Mutating a minibinder against a Bordetella secretion chaperone

The target is a CesD/SycD/LcrH family type III secretion system chaperone from Bordetella, or possibly one domain of it. The site is a mostly helical surface where hydrophobic side chains mix with polar and charged ones.

Target sequence: MAAPCRGIPGAEAVMGLARGILESGRPLGDALGIAGDDRTALYAVAYELYANKRYDMAQHLFAQLVLYDHQDPRYMKGLAAATQMLGDHEQAVRMYTVAALMDIGDPAVVMHAGDCFRQMGRRAKAIESFDLARAMCSRPEHQEVKRRCEAVLAELRRSA

Starting minibinder, 63 residues: MTWEEKLEKILEKQTSLFDILVISALIYEVRKIEKNPNSKKYKQAKKYFDDFLNELLEEVEKQ

Here is the predicted structure of the unmutated complex.
């Protein structure tokens, strides 16, 4: 591995970081001196940038946060959302899938993946995602997600 | 194949440095979940992740 990447220094560093993540489970930010409080502050900035439609800057900060702490689902969710708003729906689906595994009980993440499939014209996959998200809506705070999933499903199934 | 094995195959096909890091992080999470297949977490993940991961692997292998 190391020898084939000798002419690409960034690739070796990335593979080393990936191996560290796979072996340790510890936030990389702790090793770099970016403590939990610092990550919370960075998250607030990224969230505000997203809210002000600075999706490119928000995406960059959320990506940094994901690298600093791969176990906090908020960071991957924010990254996926910013990526979606920039129009990269394939990447956003991948990121939402990771986020869904990190926070299994959140139907909104699965619904947003469905939105990405819909925006890509992949109707069957969109239906699967919205149907699953709807089925996950078992609590009162999921009511808005549930209503939206039902509305979109009715629309998608009529257009078949 | 386990979810981890599928993700390792997907990882082998990635050229984006960010995608490599994201999939590596996902392998860590999946490894923990697959250790405890009777857990509530595993059962919930299986409802949506199994087929999604199979399809992603198929898409990557076409490339």
């Amino acid at each position: 591995m190391a020898a084939p990447c000798r002419g690409i220094p960034g690739a070796e560093a990335v593979m080393g970081l990936a191996r560290g993540i796979l072996e340790s489970g510890r936030p990389l930010g702790d090793a770099l001196g970016i403590a939990g409080d610092d990550r919370t502050a960075l998250y607030a900035v990224a969230y505000e940038l997203y809210a002000n439609k600075r999706y490119d800057m928000a995406q960059h900060l959320f990506a940094q946060l994901v690298l600093y702490d791969h176990q906090d689902p908020r960071y991957m969710k924010g990254l996926a959302a910013a990526t979606q708003m920039l129009g990269d729906h394939e990447q956003a689906v991948r990121m939402y899938t990771v986020a869904a595994l990190m926070d299994i009980g959140d139907p909104a993440v699965v619904m947003h993946a469905g939105d990405c499939f819909r925006q890509m014209g992949r109707r069957a996959k969109a239906i699967e995602s919205f149907d699953l998200a709807r089925a996950m809506c078992s609590r009162p705070e999921h009511q808005e997600v549930k209503r939206r999933c039902e509305a979109v499903l009715a629309e998608l199934r009529r257009s078949a | 194949m386990t979810w981890e094995e599928k993700l390792e195959k997907i990882l082998e096909k990635q050229t984006s440095l960010f995608d490599i890091l994201v999939i590596s992080a996902l392998i860590y999470e999946v490894r923990k979940i697959e250790k405890n297949p009777n857990s509530k977490k595993y059962k919930q993940a299986k409802k949506y992740f199994d087929d999604f991961l199979n399809e992603l692997l198929e898409e990557v292998e076409k490339q």

At the outset, binder helix 2 lays F18, L21, V22 and L26 across target residues including A63, L67, M76 and V98, while its Y28 meets target G25 and Q71. Binder helix 3 covers target T97, L101, I104 and L132. All structures and binding effects here come from computation, and none is measured.

1. Combining F to A at position 18, Y to H at position 28 and R to W at position 31 gives a far poorer predicted binder than the start. Binder F18 normally rests on target A63 and L79, Y28 meets target G25, and R31 hydrogen bonds to the backbone of target L22. The variant cannot be placed reliably, and the three effects cannot be separated.

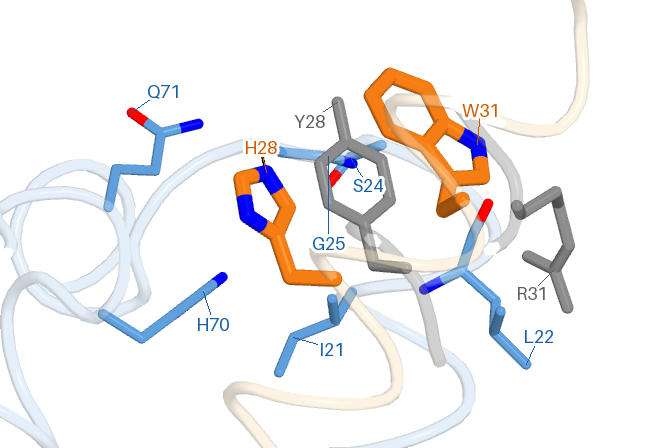
Y to H at position 28 and R to W at position 31 near target L22, G25 and Q71, with old side chains gray, new ones orange and target residues blue. Throughout, dashed lines are the polar contacts of just the one model drawn; the description keeps to bonds found in a majority of the models.

2. With I to E at position 20, the variant is a poorer predicted binder. The isoleucine, on helix 2, only grazes target V14 and M15, and the mutant has no dependable bound structure. A charge beside those nonpolar residues may be costly, because glutamate gives up water without gaining a partner.

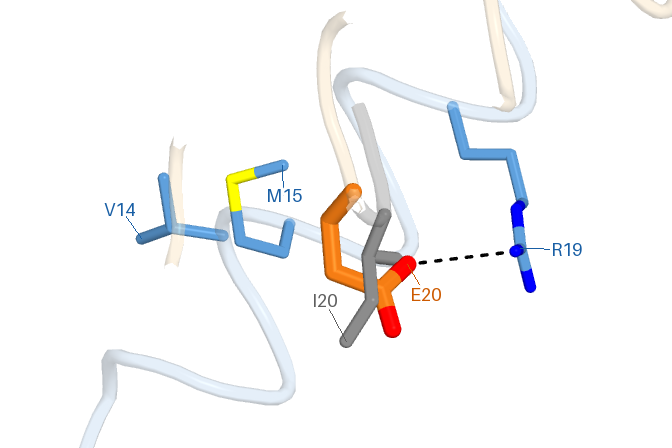
I to E at position 20, with target V14, M15 and R19.

3. L to V at position 21, L to E at position 26 and Q to T at position 44 make a much poorer predicted binder. In the start, these residues touch target L67, V98 and I104, respectively, among others. Placing glutamate against hydrophobic target V98 and L101 is a plausible problem, but the binding geometry is uncertain and no mutation is isolated.

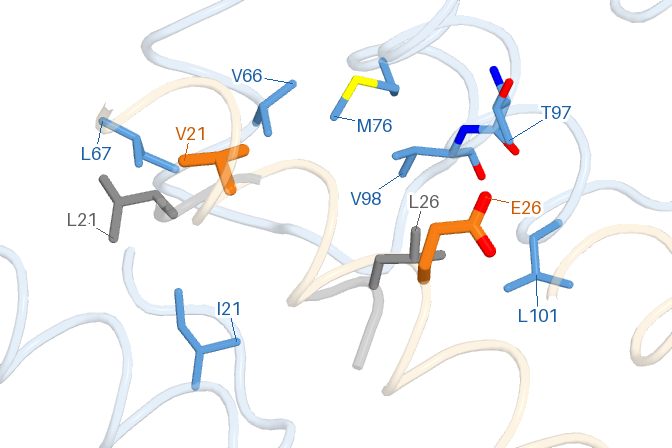
L to V at position 21 and L to E at position 26, overlaid on the earlier design's pose beside target L67, V98 and L101.

4. Changing S to F at position 24 leaves predicted binding about level. The serine, on helix 2, contacts target A18 and L22, whereas the ring reaches target V14, A18 and I21. The binder shifts, gaining contacts through F18 and L21 but losing some through V22, A25 and L26. These changes may cancel, and the start remains the best design so far.

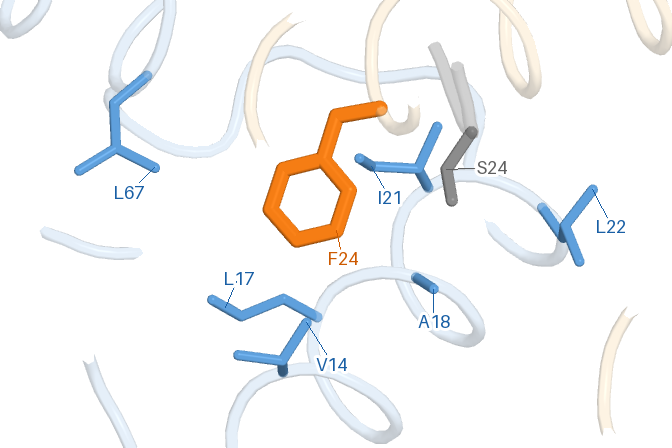
S to F at position 24, with target V14, A18, I21 and L22.

5. The variant carrying I to Y at position 20, L to G at position 21 and R to N at position 31 is a far poorer predicted binder. Glycine removes the side chain that meets target L17, A18 and L67, and tends to destabilize helices. Asparagine may also be too short to reach the backbone of target L22. With no trustworthy model of the complex, both explanations are tentative.

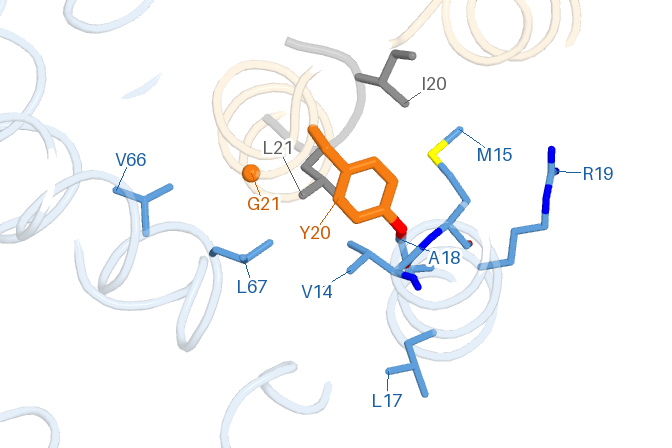
I to Y at position 20 and L to G at position 21, near target V14, M15, A18 and L67.

6. Q to L at position 44 produces a far better predicted binder. On helix 3, the glutamine lies against target I104, while the leucine contacts target M136. Replacing a polar amide with a hydrocarbon probably suits this nonpolar patch, since leucine can be buried without leaving hydrogen bonding groups unpaired. This variant becomes the best design so far, and L44 is carried forward.

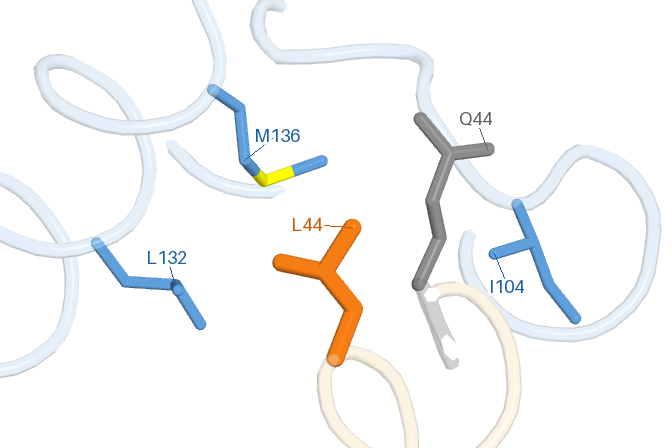
Q to L at position 44, with target I104, L132 and M136.

7. On that background, F to N at position 18 yields a much poorer predicted binder. The ring sits among target A63, V66, L67 and L79, but asparagine only brushes target Q59, A63, Q91 and M95. The binder moves, and although its D19 gains a hydrogen bond to target Q91, contacts with target M76, H70 and I104 are lost. Reduced hydrophobic packing in this arrangement is a likely cause.

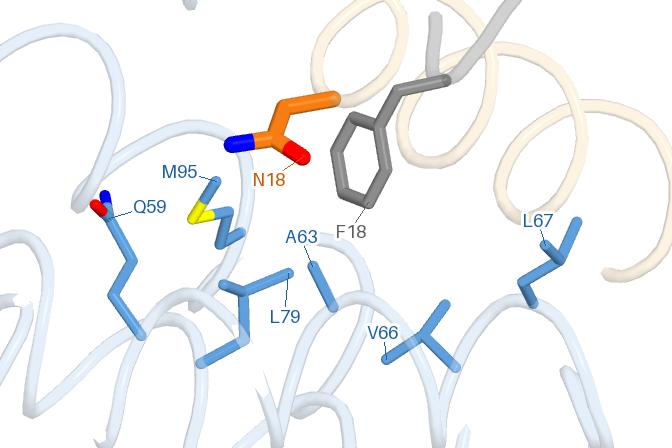
F to N at position 18, among target A63, V66, L67 and L79.

8. Together, L to V at position 17, L to A at position 26 and Y to F at position 28 give a better predicted binder. Binder V17 meets target G10, A11 and V14, where the leucine has no consistent contact in the parent. Binder A26 keeps target V98 but releases L101. Without the hydroxyl, the ring at 28 adds target I21, L22 and H70 to its contact with G25. The binder also repositions: helix 1 gains a salt bridge from E8 to target R19, and F18 leaves target V66, L67 and L79 for Q59. No single mutation can take the credit, and all three are kept.

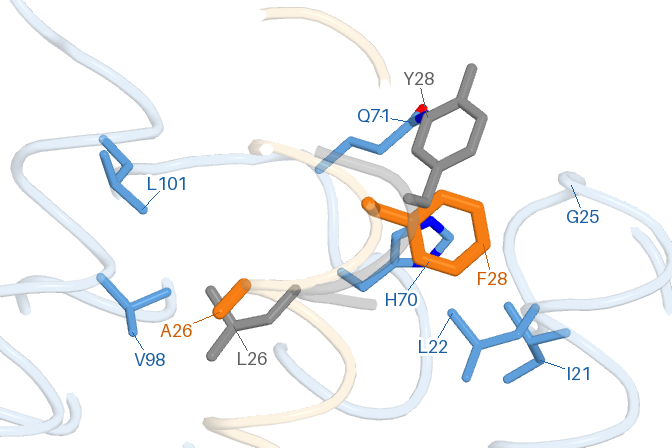
Y to F at position 28 and L to A at position 26, with target L22, G25, H70 and V98.

9. A far poorer predicted binder results from V to L at position 30. The valine, on helix 2, is only in light contact with target L101, and leucine finds no stable partner. Meanwhile, binder I27 and R31 both lose their hold on target L22. The longer side chain may disturb the binder's own packing, as its direct contacts hardly explain so large a drop.

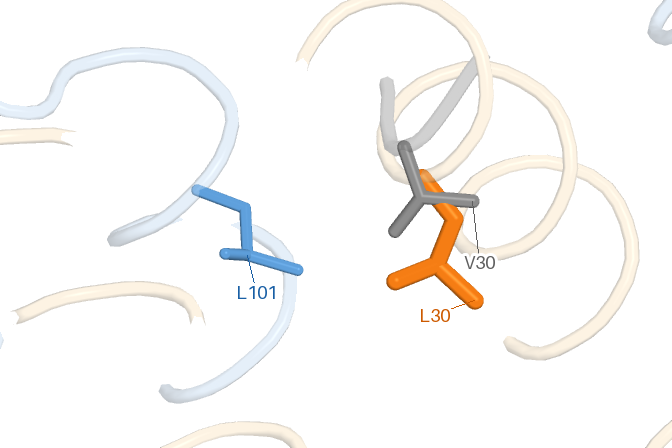
V to L at position 30, beside target L101.

10. A to L at position 45 makes a better predicted binder. The alanine, on helix 3, scarcely reaches target L101 and I104, whereas leucine settles against both. Binder K41 also gains a hydrogen bond to the backbone of target L101. The larger side chain appears to fill spare room over a hydrophobic surface, and this variant is now the best design so far.

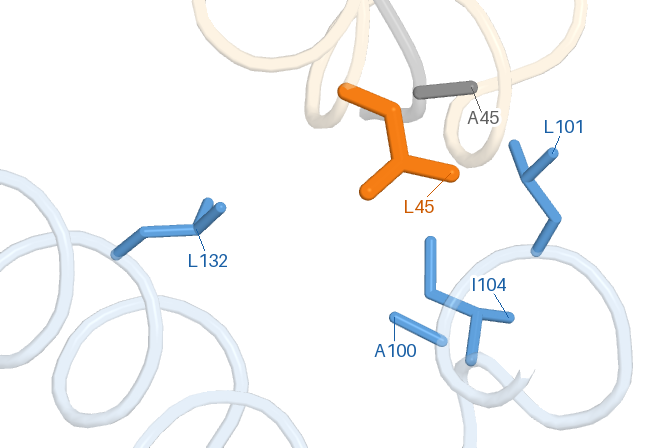
A to L at position 45, with target A100, L101 and I104.

11. S to T at position 24, A to S at position 25 and E to A at position 29 amount to a comparable predicted binder. Binder T24 sits more firmly on target A18 and L22, S25 hydrogen bonds to the backbone of target H70, and A29 retains target L101 and M102. However, binder K41 loses its hydrogen bond and L44 comes away from target I104 and L132, perhaps offsetting the gains. The mutations are not kept.

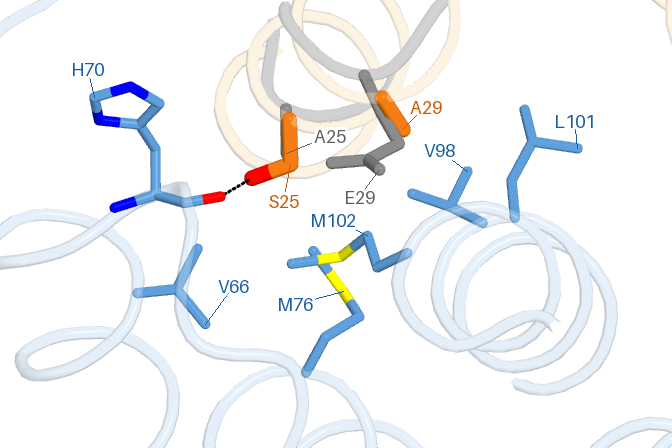
A to S at position 25 and E to A at position 29, near target H70, L101 and M102.

12. After F to K at position 28, the design is a much poorer predicted binder. The ring covers target L22, G25 and H70, while lysine merely skims target Q71. The binder shifts, returning F18 to target V66, L67 and L79 and pulling helix 1 off target M15 and R19. A flexible, charged chain seems a poor substitute for a flat nonpolar face here.

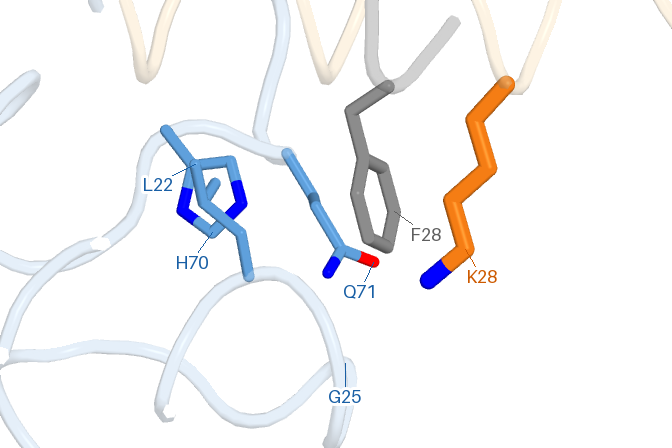
F to K at position 28, with target L22, G25, H70 and Q71.

13. Mutating F to S at position 52 gives a poorer predicted binder. From helix 3, the phenylalanine leans on target R94 and T97, but serine makes only a glancing contact with target K125. Aromatic rings can pack well along arginine and threonine side chains, and serine is presumably too small to replace that surface.

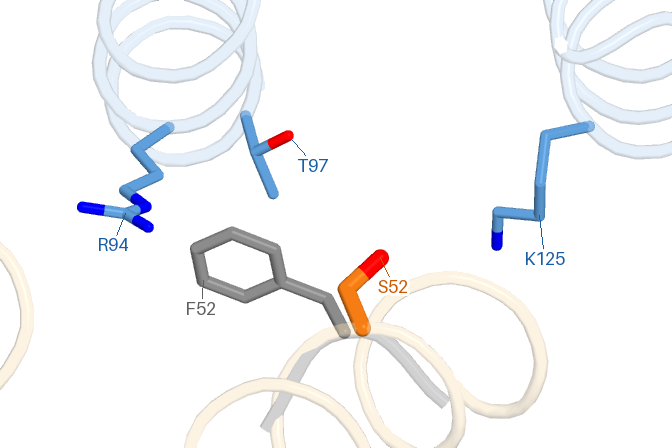
F to S at position 52, with target R94, T97 and K125.

14. L to E at position 21 is neither better nor poorer in predicted binding, so leucine stays. The leucine touches target V14, A63 and L67, and glutamate retains only L67. A charge in such nonpolar surroundings would usually be costly, and the contacts do not explain why it is tolerated.

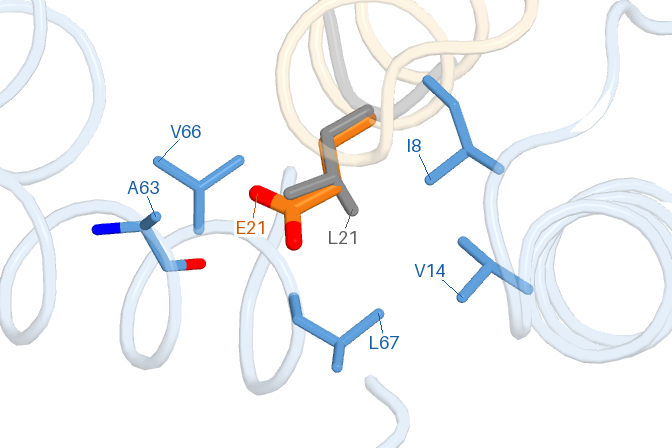
L to E at position 21, near target V14, A63 and L67.

15. The variant with F to S at position 49 is a far poorer predicted binder. This helix 3 ring lies on target T97 and L101, whereas serine makes no lasting contact. Binder L11 also loses target R19. The size of the drop suggests that the ring is an anchor, possibly supporting the binder's fold as well.

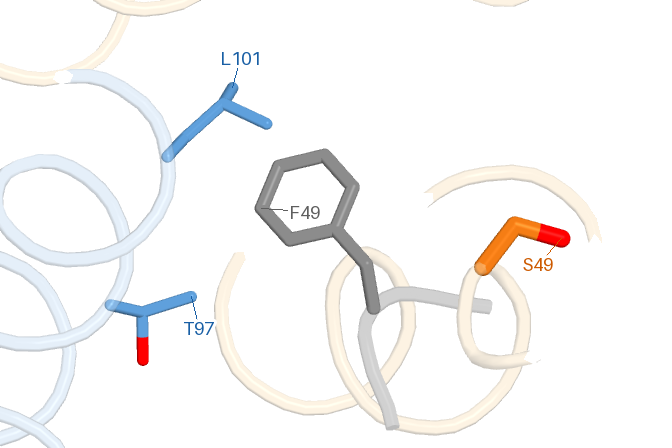
F to S at position 49, with target T97 and L101.

16. V to P at position 17 gives a similar predicted binder and is not adopted. Both side chains contact target I8, G10, A11 and V14. Proline offers a small nonpolar surface much like valine's, and it is probably tolerated because this position is at the beginning of helix 2, where a backbone NH is not needed for helical hydrogen bonding.

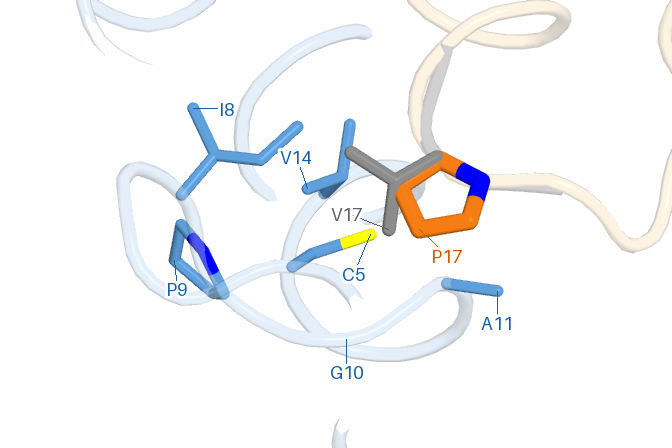
V to P at position 17, beside target I8, G10, A11 and V14.

17. With S to H at position 16, V to I at position 17 and F to N at position 18, predicted binding is about unchanged. Loop residue 16 loses its faint contact with target A11 and Q91, and residue 17 moves from the patch around target A11 to M15. Binder N18 only grazes target Q59, A63, Q91 and M95, where the ring sits firmly. The same asparagine is very costly in variant 7, so the altered background or the accompanying mutations may soften its effect. These mutations are not retained.

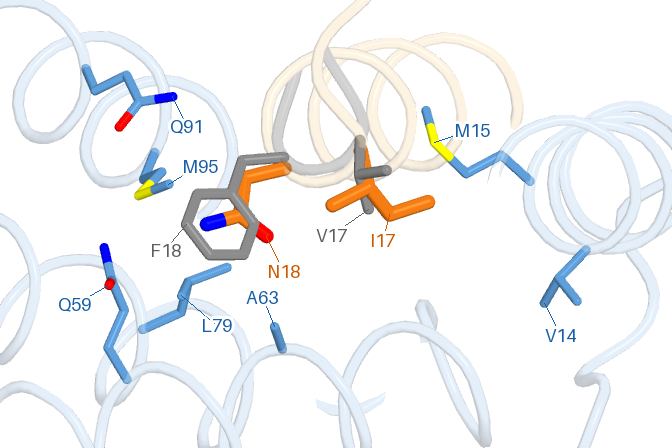
F to N at position 18 and V to I at position 17, with target M15, Q59, A63 and M95.

The best design overall is variant 10, a far better predicted binder than the start. It carries L to V at position 17, L to A at position 26, Y to F at position 28, Q to L at position 44 and A to L at position 45.

Final sequence: MTWEEKLEKILEKQTSVFDILVISAAIFEVRKIEKNPNSKKYKLLKKYFDDFLNELLEEVEKQ

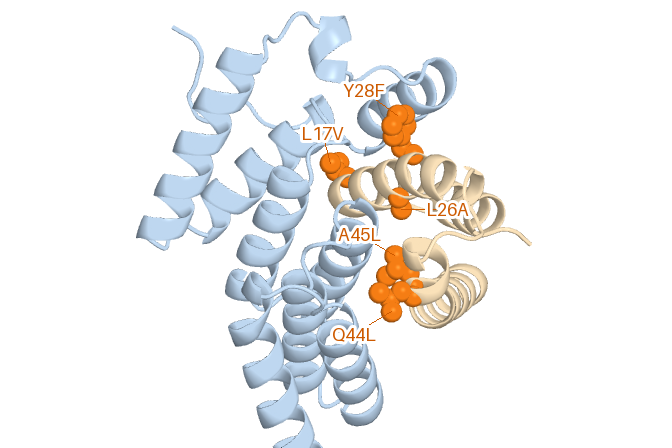
The whole final complex, with the target pale blue, the binder pale orange and side chains that differ from the start as orange spheres.

For this target, the predictions favor broad hydrophobic coverage from binder helices 2 and 3. The clearest evidence is on helix 3: leucines at 44 and 45 over the patch formed by target L101, I104, L132 and M136, and phenylalanines at 49 and 52 along target R94, T97 and L101. On helix 2, they favor phenylalanine at 28 against target L22, G25 and H70, isoleucine at 20 against target V14 and M15, and valine at 30. Phenylalanine is the safer choice at 18, although its importance depends on context, and binder V17 and A26 are supported only as part of a group. Modelled salt bridges to target R19, R94 and R122 accompany this packing but are not tested directly.

The changes to avoid, by these predictions, are glutamate at 20, lysine at 28, leucine at 30 and small polar replacements for the rings at 49 and 52. Binder positions 17, 21 and 24 each accept a quite different side chain without a predicted gain or loss.